Designing a minibinder for a single-stranded DNA-binding protein

The binder covers the exposed edge of a strand near the N-terminus of its target, together with a largely hydrophobic surface on the neighbouring strands and loops. The target is a single-stranded DNA-binding protein from Candidatus Desantisbacteria, and the binder has 84 residues.

Target sequence: MNSVKISGTLLNDVQLYYTPAGQAVVNFNLQTLSCGGHGQTAIWRNFIPVIALGKIAEECSQHLKKGNKIFVEGKLHSRNYNTLDGERKIVLEVLAEKIEPA

Starting binder sequence: GARDVFIELVKEIAKDFNSFSDDDGEAYAFSEEDGVIFEGYASKKDDSFSVVLRNEKNDEFIEVNGSKDDLDLLVEFVLSLLEQ

Backbone model:
Amino acid sequence: MNSVKISGTLLNDVQLYYTPAGQAVVNFNLQTLSCGGHGQTAIWRNFIPVIALGKIAEECSQHLKKGNKIFVEGKLHSRNYNTLDGERKIVLEVLAEKIEPA
Amino acid sequence: GARDVFIELVKEIAKDFNSFSDDDGEAYAFSEEDGVIFEGYASKKDDSFSVVLRNEKNDEFIEVNGSKDDLDLLVEFVLSLLEQ
């Protein structure tokens, strides 16, 4: 069982949607580690995809805006998806279990 | 084993690997590159692993913890943080 803790800044406003079963879902990117862009290409990816479900998702949609600094706790999760070319790719994301102002 | 894989991963992504350790089978790695501090830790006692990446300037961070069963996912995540 893994755990992830991230501190960073929201790169975009959250978008709330609901599954057919009625579960709330929110996705957003959290900017972190953004310190390597001065005159050179940074070697660290500076955003992390985050997903929230249910009550956490609804609270995110009510309170979070682009540019907010937040703390996220959750679990690291991988999922597969197919590209338009039919290739299978792996996406790494954080399934949020707790989100707080930083 | 999983500890050895983790140590090799830490060495791969850390250019100035700082040595660690005691007889209790703990491993620690420290590196600093491009304004990001990387700290890695592995324990032989309970097969736990952790990685912390920290921005030197604004205290933003990523901390990932796992066990032996999480090693493949942890390795994949850390490697994905390296843009090439």
């Amino acid at each position: 069982m893994n755990s992830v803790k991230i501190s960073g800044t929201l790169l975009n406003d959250v978008q709330l949607y609901y599954t057919p079963a009625g579960q709330a879902v929110v996705n957003f990117n959290l900017q972190t580690l953004s310190c390597g862009g001065h005159g050179q290409t940074a070697i660290w990816r500076n955003f992390i995809p985050v997903i929230a479900l249910g009550k956490i998702a609804e609270e995110c949609s009510q309170h979070l805006k682009k540019g907010n600094k937040i703390f996220v706790e959750g679990k690291l999760h991988s999922r597969n998806y197919n590209t338009l070319d039919g290739e299978r790719k792996i996406v790494l994301e954080v399934l949020a279990e707790k989100i707080e102002p930083a | 084993g999983a500890r050895d894989v983790f140590i090799e991963l830490v060495k791969e992504i850390a250019k100035d690997f700082n040595s660690f350790s005691d007889d209790d089978g703990e491993a620690y790695a420290f590196s600093e590159e491009d304004g990001v501090i990387f700290e890695g830790y592995a324990s032989k006692k309970d097969d736990s692993f952790s990685v912390v990446l920290r921005n030197e300037k604004n205290d933003e961070f990523i901390e990932v913890n796992g066990s032996k069963d999480d090693l493949d996912l942890l390795v994949e995540f850390v490697l994905s943080l390296l843009e090439q």

At the start, the binder's fourth strand pairs with target Ser3, Lys5 and Ser7, while its second helix lies against target Ile48, Leu76 and Leu92. All structures and binding effects described here are computer predictions, not laboratory measurements. Each variant makes one substitution in the running best, initially the starting binder, and is compared with it.

1. How does N65D rate as a change to predicted binding? Result: Neutral, most likely. Binder Asn65, in the fourth strand, makes a backbone hydrogen bond with target Ser3. Aspartate keeps that bond, which may be why the added charge matters little. The substitution is not kept.

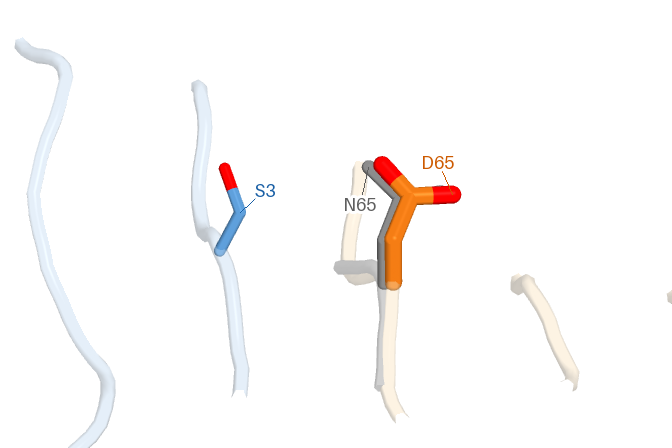
N65D beside target Ser3, with the old side chain in gray, the new one in orange and target residues in blue. The close-ups each come from a single predicted structure, whose polar contacts are dashed; some don't hold up in repeat predictions, and the text doesn't count them.

2. What is the verdict on V64E? Result: Unfavourable, with far weaker predicted binding. Binder Val64, also in the fourth strand, rests against target Val4. Glutamate leaves the binder without a reliable placement, probably because burying a charge against this nonpolar neighbour is costly. Valine stays.

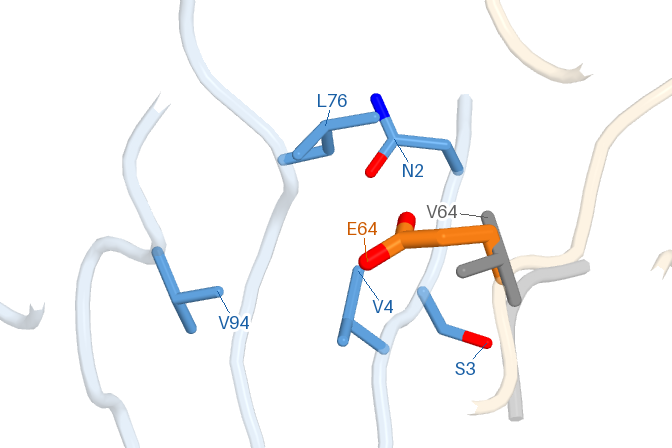
V64E laid onto the earlier design's pose, near target Asn2, Ser3, Val4, Leu76 and Val94.

3. Does F77K strengthen the binder's hold on the target? Result: No, predicted binding gets much weaker. Binder Phe77 reaches from the second helix to target Ile48, Leu76 and Leu92. With lysine, no convincing bound arrangement emerges. A flexible, charged side chain seems a poor substitute for a ring among these hydrocarbon groups, and it is dropped.

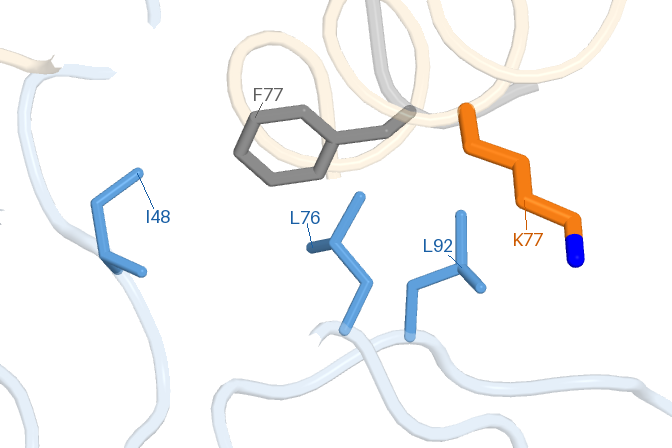
F77K with target Ile48, Leu76 and Leu92.

4. Could I62N weaken the interaction? Result: Yes, it is predicted to weaken it greatly. Binder Ile62, in the fourth strand, nestles among target Ile6, Thr32, Leu33 and Ile48. Asparagine makes the docking uncertain, plausibly because its amide would give up water for mostly nonpolar surroundings. It is not adopted.

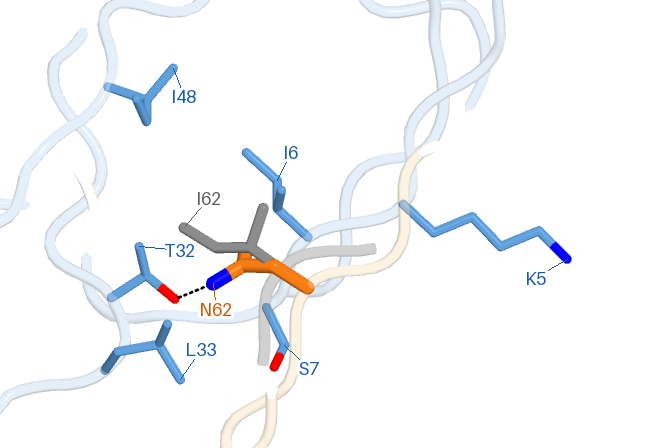
I62N among target Ile6, Thr32, Leu33 and Ile48.

5. Would D70P make a stronger or weaker binder? Result: Much weaker, by prediction. Binder Asp70, in the second helix, lies against target Met1 and Asn2 and hydrogen-bonds to their backbone. Proline cannot make those bonds and only grazes Met1. The likely cost is a lost anchor on the target's N-terminus, though proline may also strain the helix. Aspartate remains.

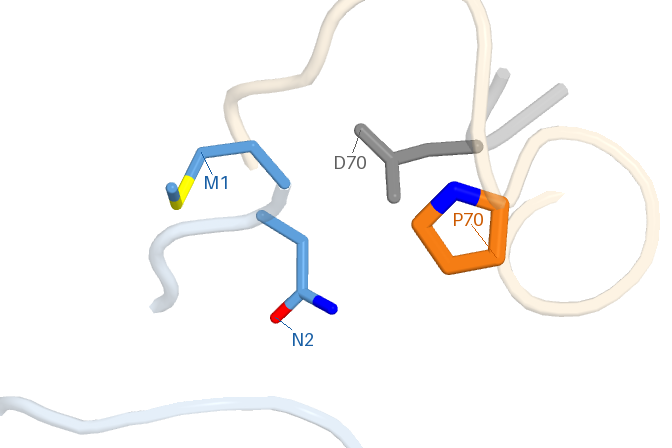
D70P next to target Met1 and Asn2.

6. What does F61T do to the strength of the complex? Result: Nothing notable is predicted. Binder Phe61, in the fourth strand, covers target Lys5, Ser7 and Phe71 and pairs with the backbone of Ser7. Threonine gives up the packing but keeps the pairing, and its backbone makes a further hydrogen bond to Ser7. The ring appears dispensable, but the running best is unchanged.

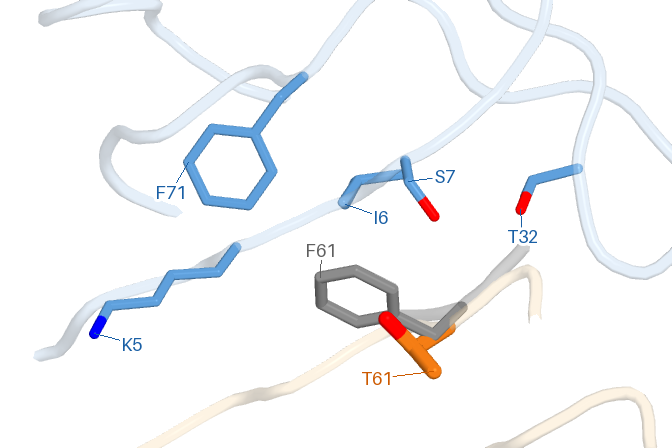
F61T with target Lys5, Ser7 and Phe71.

7. How does F61L rate for predicted binding? Result: Probably neutral. Like threonine, leucine loses the ring's contacts with target Lys5, Ser7 and Phe71 while making both hydrogen bonds to Ser7. Since polar, aliphatic and aromatic residues fare alike, this position seems to work mainly through its backbone. Phe61 is retained.

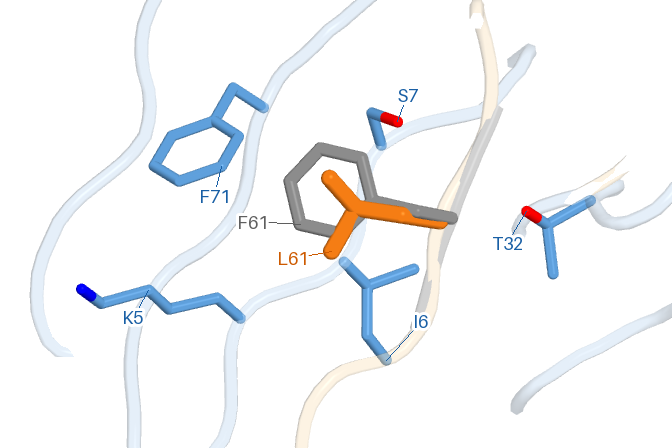
F61L with target Lys5, Ser7 and Phe71.

8. What is the verdict on F77T? Result: Unfavourable, as predicted binding weakens. Of the three target residues that binder Phe77 touches, threonine reaches only Leu76, losing Ile48 and Leu92. Binder Leu81 now meets Ile48, but this apparently does not compensate. The small side chain probably leaves the hydrophobic patch underfilled, and it is set aside.

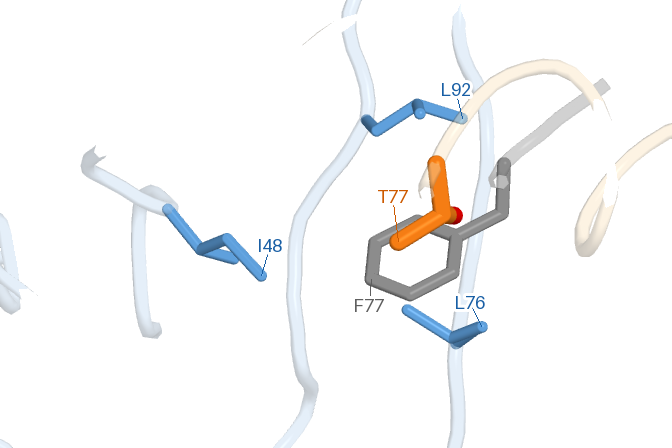
F77T facing target Ile48, Leu76 and Leu92.

9. Does F77W strengthen the binder's hold? Result: Yes, it is predicted to strengthen binding. Tryptophan keeps the contacts with target Ile48, Leu76 and Leu92 and extends to Val4 and Val94. Binder Leu74 also comes against target Leu76. The larger ring system seems to fill the patch more completely, which fits the poor showing of lysine and threonine. This variant becomes the running best.

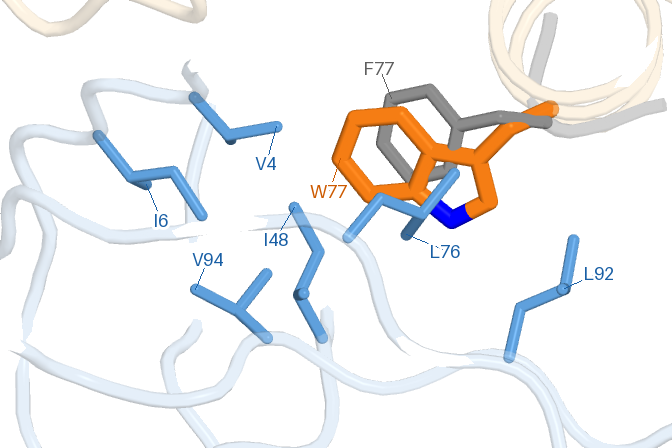
F77W among target Val4, Ile6, Ile48, Leu76, Leu92 and Val94.

10. Could I62Y weaken the interaction? Result: Yes, a large loss of binding is predicted. In the running best, binder Ile62 touches target Thr32, Leu33 and Ile48. With tyrosine, the binder has no dependable position on the target. The site probably lacks room for a rigid ring tipped with a hydroxyl, so the substitution is discarded.

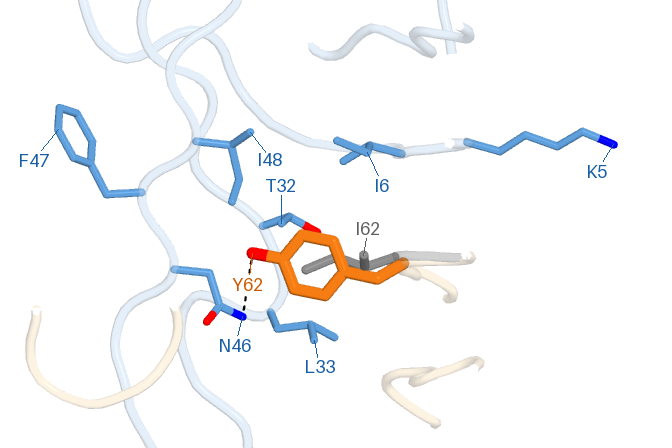
I62Y near target Thr32, Leu33 and Ile48.

11. Would I62V give a stronger or weaker binder? Result: Stronger, according to the prediction. Valine keeps the contact with target Leu33 but loses Thr32 and Ile48. Elsewhere, binder Trp77 reaches target Ile6, binder Glu76 settles against target Leu92, and binder Arg3 hydrogen-bonds to the backbone of target Ile43. Trimming one carbon while staying nonpolar may let the surrounding interface seat better. The running best now carries both F77W and I62V.

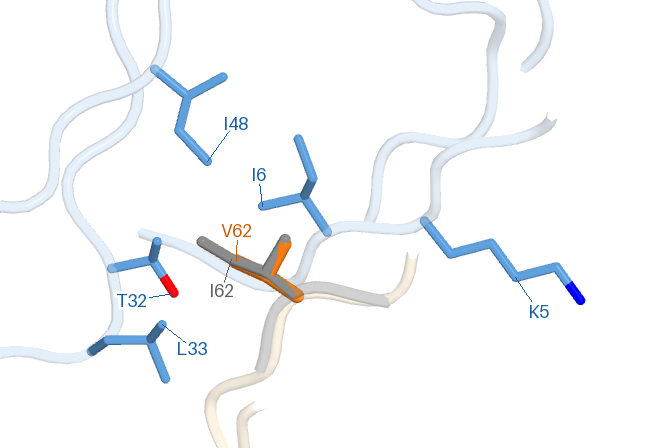
I62V with target Ile6, Thr32, Leu33 and Ile48.

12. What does L73M do to the strength of the complex? Result: Little change is expected. Binder Leu73, in the second helix, leans on target Leu76. Methionine preserves this contact and adds target Leu92, without a clear benefit. Either hydrophobic side chain seems adequate, and leucine stays.

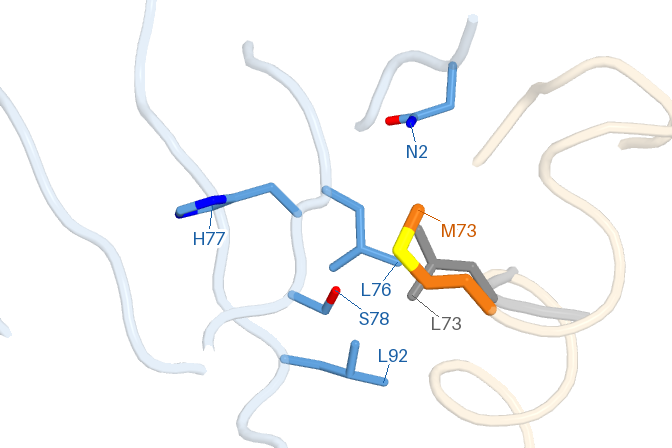
L73M near target Leu76 and Leu92.

13. How does E76Q rate for predicted binding? Result: Harmful, most likely. Binder Glu76, in the second helix, lies against target Leu92, which glutamine only brushes. Some contacts form elsewhere, but binder Arg3 and Val36 lose target Trp44, and binder Ser67 loses its backbone bond with target Met1. The two side chains have similar shapes, so the charge may matter, although no salt bridge is seen. Glutamate is kept.

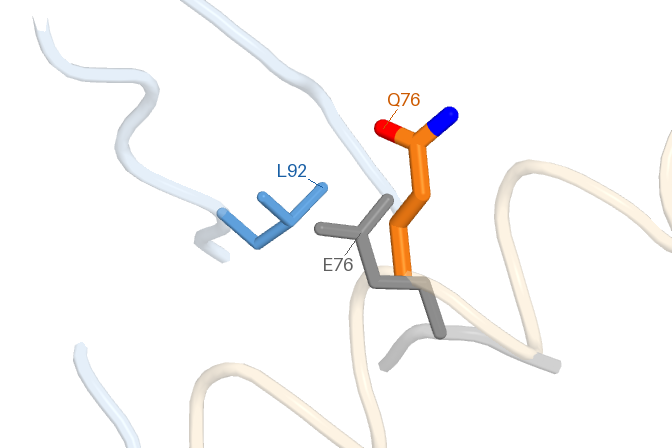
E76Q beside target Leu92.

14. What is the verdict on E76M? Result: Unfavourable, with much weaker binding predicted. Methionine still packs against target Leu92, so that contact alone cannot explain the preference for glutamate. Binder Arg3 loses target Ile43 and Trp44, and the bond between binder Ser67 and target Met1 disappears again. Both neutral replacements disturb distant contacts, hinting that the negative charge helps position the binder. This variant is also dropped.

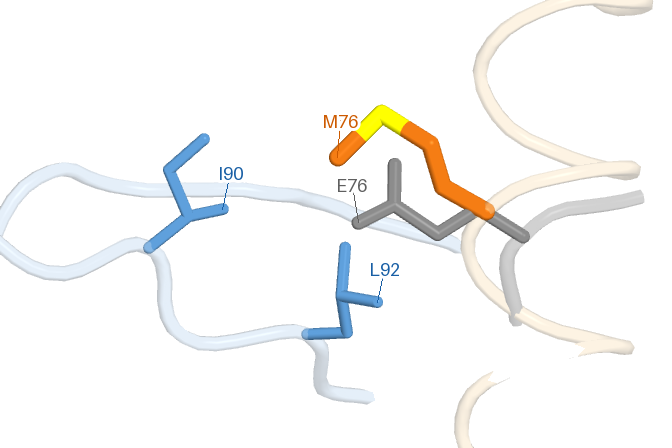
E76M with target Ile90 and Leu92.

15. Does D59E strengthen the binder's hold? Result: No, predicted binding falls sharply. Binder Asp59, in the fourth strand, only skims target Ser7, and glutamate makes no consistent contact with the target. The local contacts do not explain so large an effect. The longer side chain may shift the binder, since its Arg3 and Phe6 lose target Trp44 and Arg3 loses its bond to target Ile43. Aspartate stays.

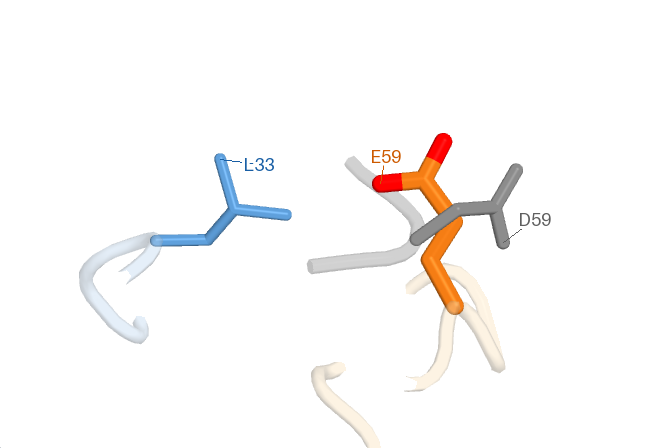
D59E near target Leu33.

16. Could V36I weaken the interaction? Result: Unlikely, as predicted binding stays similar. Binder Val36, in the second strand, touches target Trp44. Isoleucine keeps this contact and also reaches target Cys35. The extra carbon appears to fit without adding much, and it is not carried forward.

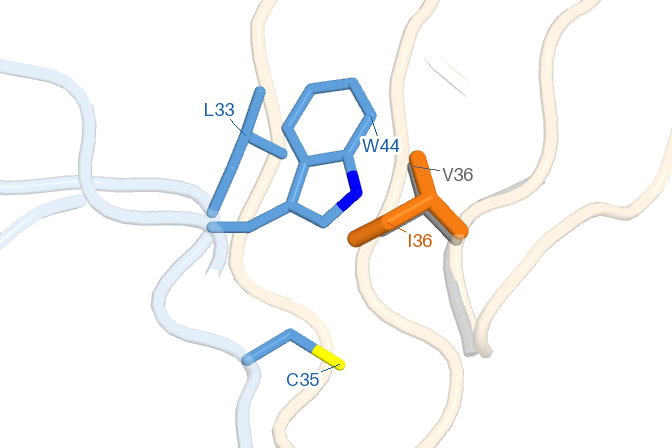
V36I with target Leu33, Cys35 and Trp44.

The best design overall is the starting binder with F77W and I62V. It is predicted to bind far better than the start, with a confidently modelled interface.

Final binder sequence: GARDVFIELVKEIAKDFNSFSDDDGEAYAFSEEDGVIFEGYASKKDDSFSVVLRNEKNDEFVEVNGSKDDLDLLVEWVLSLLEQ

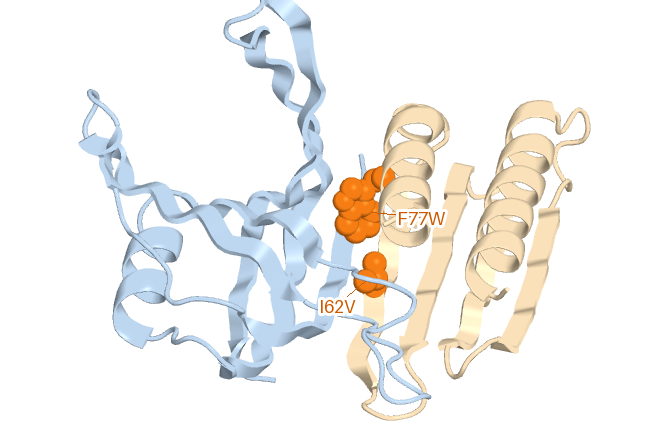
The final complex, with the target in pale blue, the binder in pale orange and the side chains that differ from the start as orange spheres.

What does this target want from a binder? The predictions favor a strand that pairs with the backbone of target Ser3, Lys5 and Ser7, supported by well-fitted hydrophobic side chains. Binder position 77 does best with a large aromatic, tryptophan, spanning target Val4, Ile6, Ile48, Leu76, Leu92 and Val94. Binder position 62 prefers a small nonpolar residue, valine, against target Leu33, and valine also suits position 64 against target Val4. Binder Asp70 anchors the target's N-terminus, while binder Glu76 and Asp59 are worth preserving for less clear reasons. Binder positions 36, 61, 65 and 73 tolerate the substitutions tried.

The changes the predictions disfavor in the binder are lysine or threonine at 77, asparagine or tyrosine at 62, glutamate at 64 or 59, proline at 70, and glutamine or methionine at 76. Several also coincide with lost contacts at target Trp44, so a substitution is best judged across the whole interface.